Researcher: The target is FliS, a flagellar export chaperone from Gammaproteobacteria, which binds flagellin before it is exported. The binder is a nanobody, and both chains are numbered sequentially from their first residue.
Target sequence: MLIAGAQDRIAEARGAMERQQVARQGELVGKAISIVDNLRVSLDHSKGGELAGNLGDLYDYMQRRLVEANATSDPAILAEVHGLLGTVREGWEAIPAEFRHSAT
Starting nanobody: QVQLVESGGGSVQAGGSLRLSCAASGNTSSLRIMGWFRQGPGKEREGVASIMVVFGPAYYTDSVKGRFTISQDNAKNTIYLQMNSLKPEDTAMYFCAGARRFRYGAVDESDYDYWGRGTQVTVSS

The two are predicted to dock like this:
């Protein structure tokens, strides 16, 4: 649910950005950033090892990209982060479930 | 403290294919992006393709889109570059590179922390 929620906020932010609704864009990007941060802090590094570290760094990257997307009003960056969340959501079959507390 | 070793280079006729491999060893858990660069005769080294370790999304420079495919085998800490429809202008020394942080596009040499020695690819007309 959290991943889908972040994707939904990003899609809404893309729409606001295309309509030049800067205040609404910022609110929606901020919500997406908060959801991604919850995903990051929910990782169990004690069980997940190297893969939890890698996924945590990806969530951090997503947050940095979302900040840039809002600052530049660049919808391509929103599309990039939406796609990365989709990749994580669609099941990393090689990522053991034991280092994920609440992915979706 | 990561070592990168390329293999699979060689000579091929225009229109042919080659597959490069890059095996990583050492502290490979620190890698976030791996990629391929190339340096042709008299040219500066340029980014070719990059891939996010584990997660898979890849970036390609425009000159190779549709012809080259980067892939990874995480169990072997290895990436590959499948090069199809090769042209004489693809002739270059190909280098494997690795980075400790995720970066957008990852085609700038300054984004990478580790480098292989390179493998030569020669495409004859």
């Amino acid at each position: 649910m959290l991943i889908a929620g972040a994707q939904d906020r990003i899609a809404e932010a893309r729409g606001a950005m295309e309509r030049q609704q800067v205040a609404r864009q910022g609110e929606l990007v901020g919500k997406a950033i908060s959801i991604v941060d919850n995903l990051r802090v929910s990782l169990d590094h004690s069980k997940g090892g190297e893969l939890a570290g890698n996924l945590g760094d990806l969530y951090d990257y997503m947050q940095r990209r979302l900040v840039e997307a809002n600052a530049t009003s660049d919808p391509a960056i929103l599309a990039e982060v939406h796609g990365l969340l989709g990749t994580v959501r669609e099941g990393w079959e090689a990522i053991p479930a034991e280092f994920r507390h609440s992915a979706t | 403290q990561v070592q990168l070793v390329e293999s699979g280079g060689g000579s091929v006729q225009a229109g042919g294919s080659l597959r490069l491999s890059c095996a990583a060893s050492g502290n490979t858990s620190s890698l976030r992006i791996m990629g391929w660069f190339r340096q042709g005769p008299g040219k500066e080294r340029e980014g070719v393709a990059s891939i996010m370790v584990v997660f898979g999304p890849a970036y390609y420079t425009d000159s190779v889109k549709g012809r080259f495919t980067i892939s990874q085998d995480n169990a072997k800490n290895t990436i590959y570059l499948q090069m199809n429809s090769l042209k004489p202008e693809d002739t270059a020394m190909y280098f494997c590179a690795g980075a400790r942080r995720f970066r957008y596009g990852a085609v700038d040499e300054s984004d990478y922390d580790y480098w292989g020695r390179g493998t030569q690819v020669t495409v004859s007309s």
Where on FliS does it sit?

Modeller: On a helical surface. The target's L51, L55, L58, Y61, L84 and V88 offer greasy and aromatic packing, edged by polar N54, acidic E50 and D57, and basic R64 and R65. The nanobody's CDR1 lies near E50, N54 and D57, CDR2 covers much of the leucine-rich part, and CDR3 reaches D57 through R65. Both the complexes and the verdicts on binding here are computed from models, not measured.

Researcher: Start in CDR2 with G56L. G56 has no steady contact with the target. What does a leucine do there?

Modeller: This variant is a far poorer predicted binder, so the starting design remains the baseline. The model no longer settles on a clear placement for L56. Glycine has no side chain, so the added bulk may be what this tight spot cannot take.

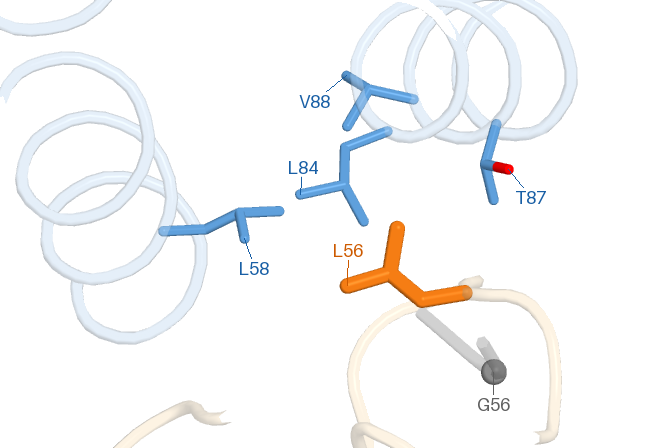
Close-up of G56L with target residues L58, L84, T87 and V88; the old side chain is gray, the new one orange and the target's residues blue. Dashes in these pictures mark polar contacts in a single prediction; only those that persist from model to model count as bonds in the text.

Researcher: Next, M52V, also in CDR2. M52 lies against the target's Y61. Does a shorter hydrophobic side chain serve as well?

Modeller: By the model, it is much less likely to bind, and M52 stays in the baseline. V52 has no reliably placed contacts. Valine is still greasy but smaller, so reduced reach toward Y61 is a plausible cause.

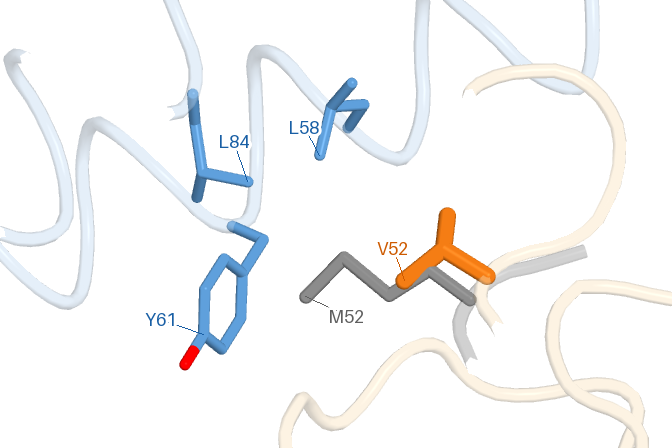
Close-up of M52V with target residues L58, Y61 and L84.

Researcher: In CDR1, consider L31T. L31 only grazes the target's N54. What follows from making it polar?

Modeller: Predicted binding is essentially unchanged, and the baseline keeps L31. T31 grazes N54 in the same way. A side chain with so little contact probably has little to lose.

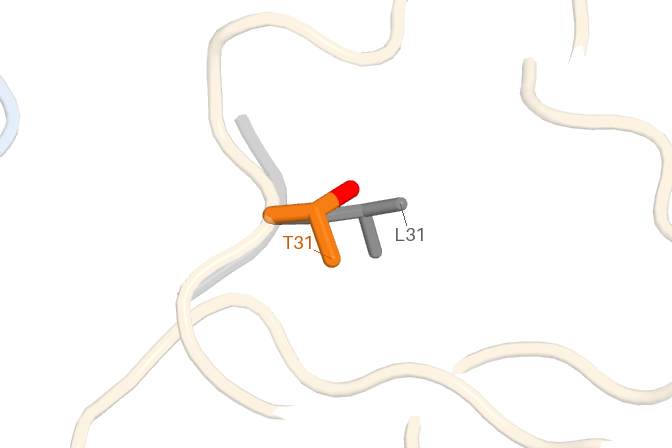
Close-up of L31T, where no target residue is close enough to be drawn.

Researcher: Now CDR3, with F102L. F102 packs against the target's D57, L58 and Y61. Leucine stays hydrophobic but gives up the ring.

Modeller: That is a large predicted loss, so F102 stays. The model gives no dependable position for L102. Greasiness alone seems insufficient here; the aromatic ring probably matters.

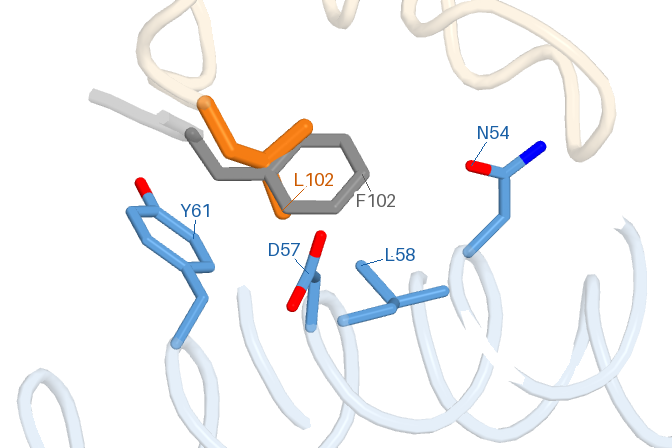
Close-up of F102L with target residues N54, D57, L58 and Y61.

Researcher: One position along is R103Y. R103 makes only slight contact with the target's Y61. How does an uncharged aromatic compare?

Modeller: It is a better predicted binder, and R103Y joins the baseline. Yet Y103 touches Y61 as lightly as before, so the contacts do not explain the gain. Removing a positive charge from a loop near the target's R64 and R65 may help.

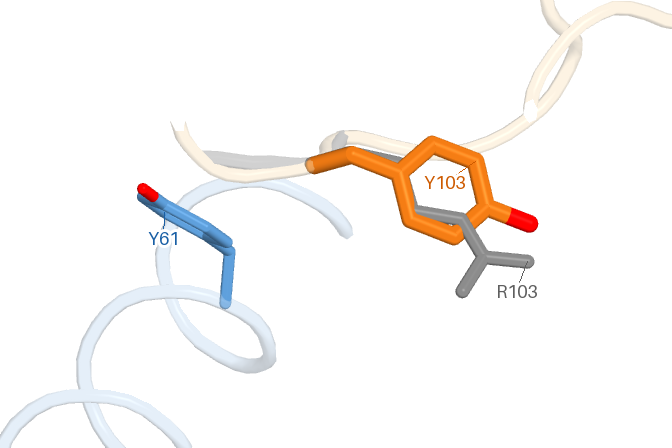
Close-up of R103Y with target residue Y61.

Researcher: With Y103 in place, try P57L in CDR2. P57 lightly touches the target's L84. Does a larger, more flexible hydrophobic side chain change the picture?

Modeller: The mutation is expected to reduce affinity sharply, and P57 is retained. L57 actually packs on E80 and L84, while the binder's R32 gains a hydrogen bond to N54. The added contacts do not account for the loss; losing proline's rigidity is one possible reason.

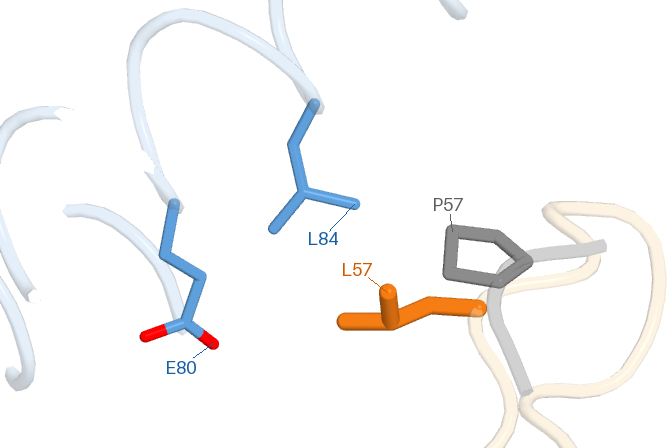
Close-up of P57L with target residues E80 and L84.

Researcher: Back to CDR3 for F102S. In this baseline, F102 packs on D57, L58 and Y61 of the target, and its backbone hydrogen-bonds to R64. What about a small polar side chain?

Modeller: The variant is a far poorer predicted binder, so the baseline does not move. S102 has no trustworthy placement. Serine has neither the size nor the aromatic surface of phenylalanine, which likely leaves the greasy contacts unfilled.

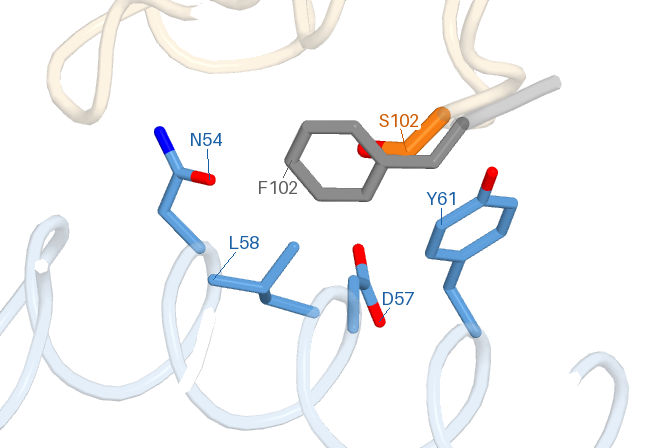
Close-up of F102S, the variant laid onto the earlier design's pose, with target residues N54, D57, L58 and Y61.

Researcher: In CDR1, R32K retains a positive charge. R32 packs on the target's N54 and D57 and forms a salt bridge with D57. Is lysine an adequate stand-in?

Modeller: The model makes it much less likely to bind, and R32 stays. K32 is not placed with any certainty. Positive charge alone appears not to be enough; arginine's broader, flat charged group may suit this site better.

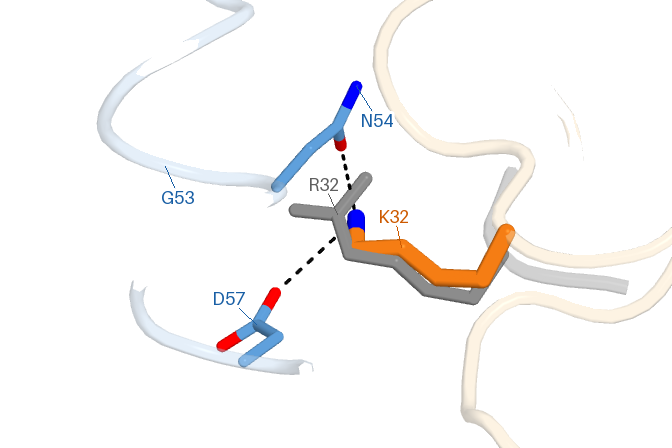
Close-up of R32K with target residues G53, N54 and D57.

Researcher: R32T takes the charge away altogether. The starting point is the same: packing on N54 and D57, plus the salt bridge to D57.

Modeller: Again a large predicted loss, with the baseline unchanged. No firm position emerges for T32. Threonine is small and neutral, so it cannot replace the salt bridge to the target's acidic D57.

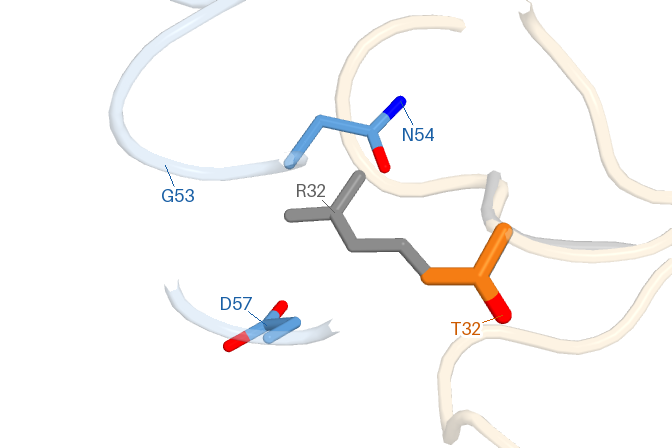
Close-up of R32T, the variant laid onto the earlier design's pose, with target residues G53, N54 and D57.

Researcher: F102A trims the CDR3 side chain to a single methyl group. F102 covers D57, L58 and Y61, with its backbone bonded to R64. What remains?

Modeller: Affinity is expected to fall steeply, so F102 is kept. A102 packs only on D57. Elsewhere, the binder's S29 gains a hydrogen bond to E50, R32 shifts its packing from N54 to G53, and M52 gains packing on D57. Y104 loses its packing on R65, and R101 is no longer close to the like-charged R64. The lost bulk at 102 probably outweighs the gains.

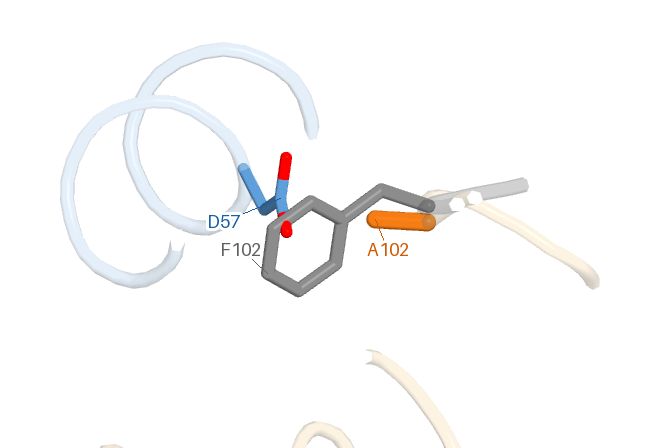
Close-up of F102A, the old binder laid onto the new pose, with target residue D57.

Researcher: F102W goes the other way, to a larger aromatic. The residue it replaces packs on D57, L58 and Y61 and makes the backbone bond to R64.

Modeller: This one is also a far poorer predicted binder; the baseline stands. The model cannot place W102 convincingly. Since the variant is still aromatic, excess size is the likelier problem.

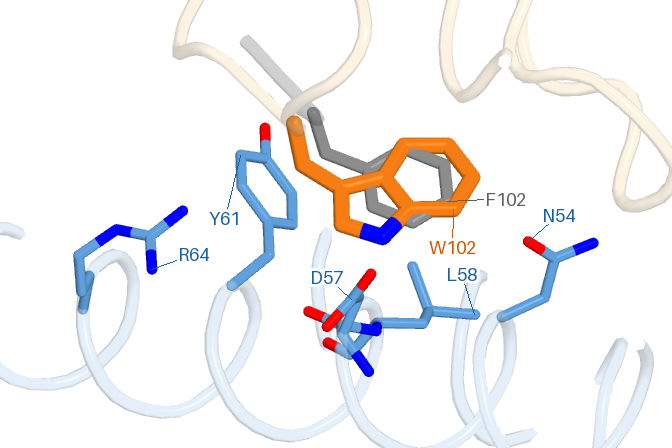
Close-up of F102W with target residues N54, D57, L58, Y61 and R64.

Researcher: M52W asks a similar question in CDR2. M52 packs on the target's Y61. Can a broad aromatic surface do more?

Modeller: The prediction is a severe loss, and M52 remains. W52 does touch more of the target, packing on L58, Y61 and L84. Those contacts do not explain the result, though tryptophan's bulk may carry a cost they do not show.

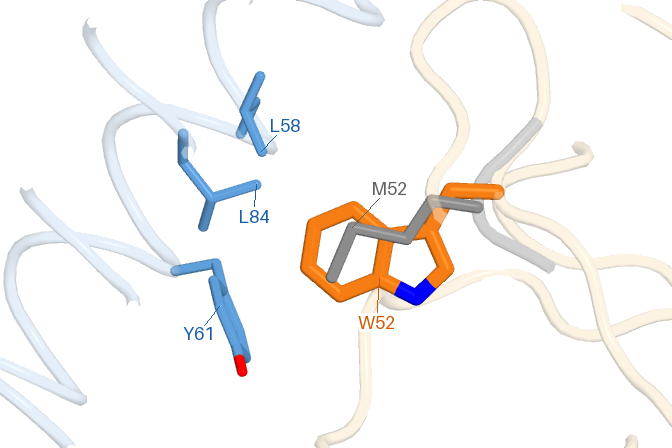
Close-up of M52W with target residues L58, Y61 and L84.

Researcher: Y104P is next, in CDR3. Y104 packs on the target's R65 and E80. Proline is smaller and restricts the backbone.

Modeller: The variant is more likely to bind, by the model, and Y104P enters the baseline beside R103Y. P104 keeps R65 but drops E80, and the backbone hydrogen bond from F102 to R64 disappears. The contacts therefore do not explain the gain; a stiffer loop is only a possibility.

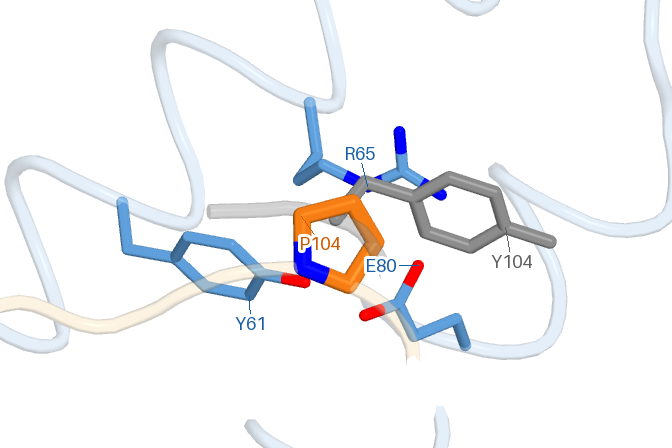
Close-up of Y104P with target residues Y61, R65 and E80.

Researcher: On this baseline, F102E puts a negative charge where F102 packs on D57, L58 and Y61. What is the effect?

Modeller: A large predicted loss, and F102 is retained. E102 has no settled place in the model. An acidic side chain suits neither the greasy L58 nor the like-charged D57.

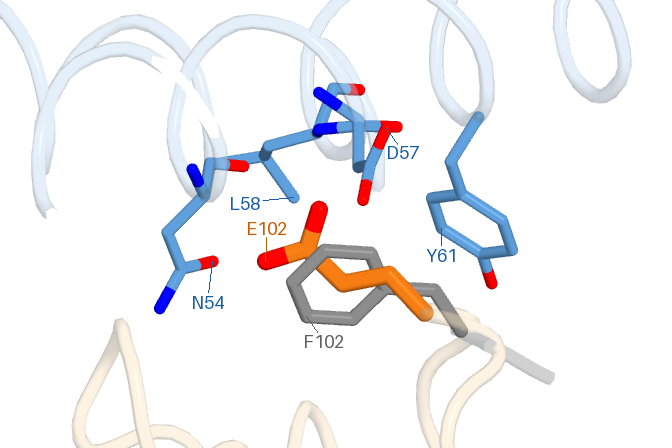
Close-up of F102E, the variant laid onto the earlier design's pose, with target residues N54, D57, L58 and Y61.

Researcher: R32N returns to CDR1. R32 still packs on N54 and D57 and holds the salt bridge with D57. Asparagine is polar but uncharged.

Modeller: It is far less likely to bind, by the model, so R32 stays. N32 cannot be located with confidence. Polarity without charge probably fails to make up for the lost salt bridge.

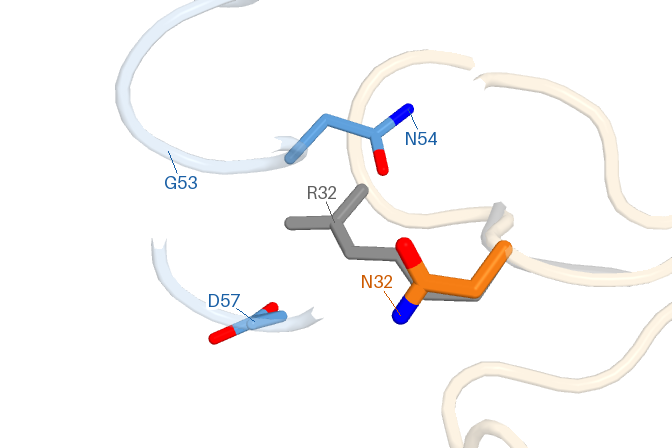
Close-up of R32N, the variant laid onto the earlier design's pose, with target residues G53, N54 and D57.

Researcher: F55W enlarges an aromatic in CDR2. F55 packs on the target's N54, L55, L58 and V88.

Modeller: The mutation is expected to enhance affinity, and W55 joins the baseline with Y103 and P104. W55 packs on L51, L55, L58, T87 and V88 and hydrogen-bonds to N54. A larger aromatic surface that can also hydrogen-bond plausibly fits this mostly greasy patch.

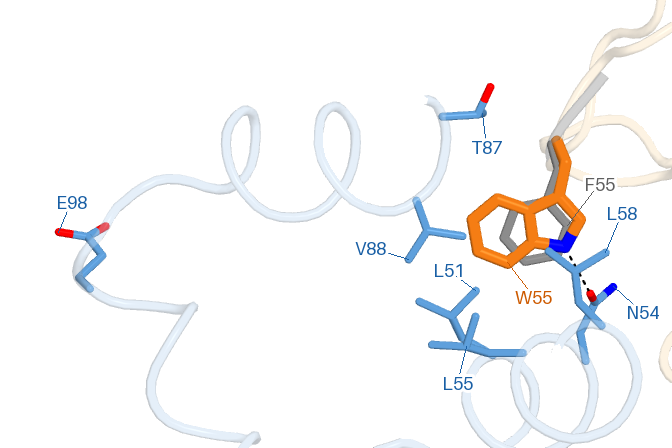
Close-up of F55W with target residues L51, N54, L55, L58, T87, V88 and E98.

Researcher: Does R32H fare differently on the updated baseline? R32 has the same packing on N54 and D57 and the same salt bridge to D57.

Modeller: No: it is a far poorer predicted binder, and R32 remains. H32 lacks a credible placement. Histidine is smaller and usually mostly neutral near physiological pH, so it is a weak replacement for arginine's lasting charge.

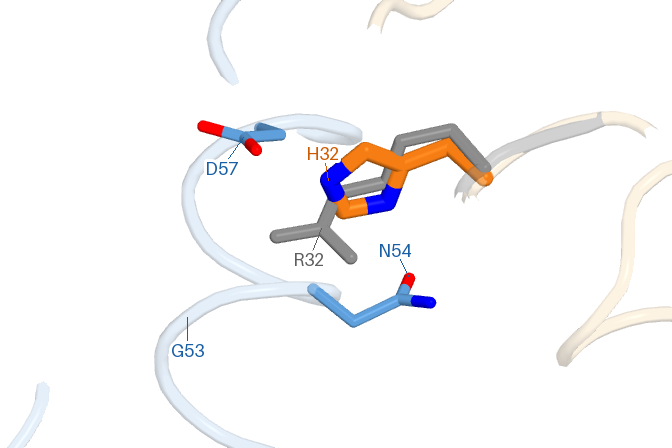
Close-up of R32H, the variant laid onto the earlier design's pose, with target residues G53, N54 and D57.

Researcher: W55L tests a non-aromatic side chain in CDR2. W55 packs on L51, L55, L58, T87 and V88, with a hydrogen bond to N54.

Modeller: This is a plain predicted loss, so the baseline keeps W55. L55 of the binder holds L58, T87 and V88 but gives up the target's L51 and L55 and the side chain's bond to N54. The binder's V53 gains a backbone hydrogen bond to N54, and P104 now packs on Y61. The smaller greasy surface likely costs more than these gains return.

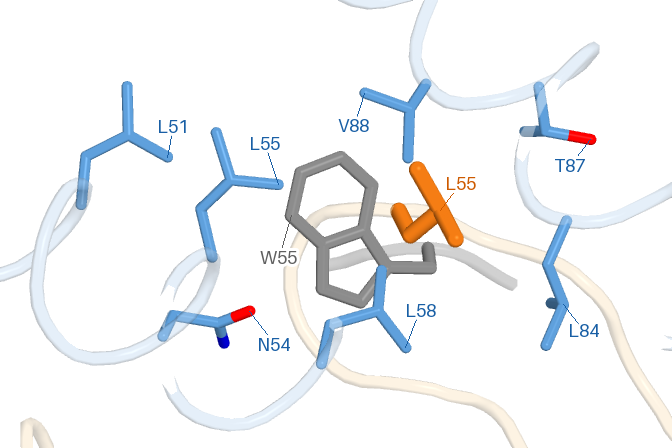
Close-up of W55L with target residues L51, N54, L55, L58, L84, T87 and V88.

Researcher: Finally, P104Y puts the original tyrosine back, now alongside W55. P104 packs on the target's R65.

Modeller: Predicted binding is about level, and the baseline keeps P104. Y104 packs on R65 and recovers E80, with no evident benefit. Proline's earlier advantage may depend on the rest of the design.

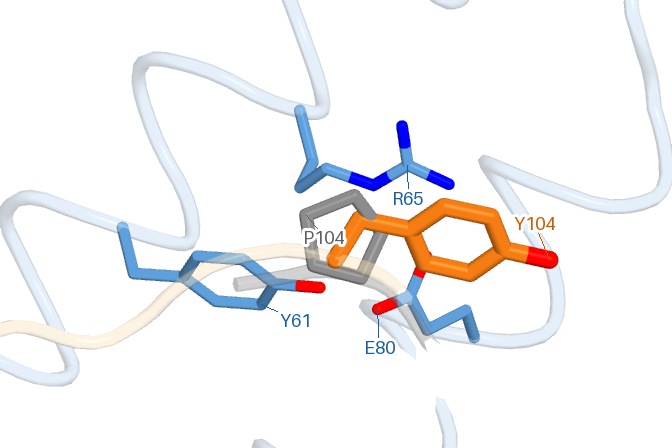
Close-up of P104Y with target residues Y61, R65 and E80.

Researcher: Which design stands as the best, then?

Modeller: The one carrying R103Y, Y104P and F55W, a far better predicted binder than the starting nanobody.
Final nanobody: QVQLVESGGGSVQAGGSLRLSCAASGNTSSLRIMGWFRQGPGKEREGVASIMVVWGPAYYTDSVKGRFTISQDNAKNTIYLQMNSLKPEDTAMYFCAGARRFYPGAVDESDYDYWGRGTQVTVSS

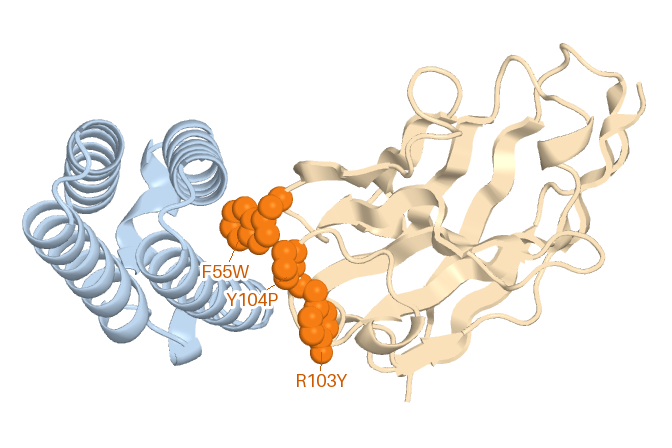
The whole final complex, target pale blue and binder pale orange, with the side chains that differ from the start as orange spheres.

Researcher: What does this surface of FliS want from a binder?

Modeller: The predictions favor three anchors. At 102, they favor phenylalanine beside the target's D57, L58 and Y61: smaller, non-aromatic, acidic and larger aromatic replacements all lose heavily. At 32, they favor arginine facing N54 and D57; lysine's charge does not rescue binding, nor do threonine, asparagine or histidine. At 55, they favor a large aromatic over the leucine-rich patch, with tryptophan ahead of both phenylalanine and leucine.

Researcher: And the surrounding positions?

Modeller: Keep M52 against Y61, since both a smaller and a much bulkier side chain do badly. Keep G56 and P57 too, where leucine is strongly disfavored, even though it gains contacts at 57. Tyrosine is preferred to arginine at 103, for reasons the contacts leave open. Position 104 is less certain: proline helps before W55 is present, but tyrosine does equally well afterwards. Position 31 tolerates leucine or threonine. Above all, avoid judging a mutation by added contacts alone: M52W and P57L both gain them and are still predicted to bind far less well.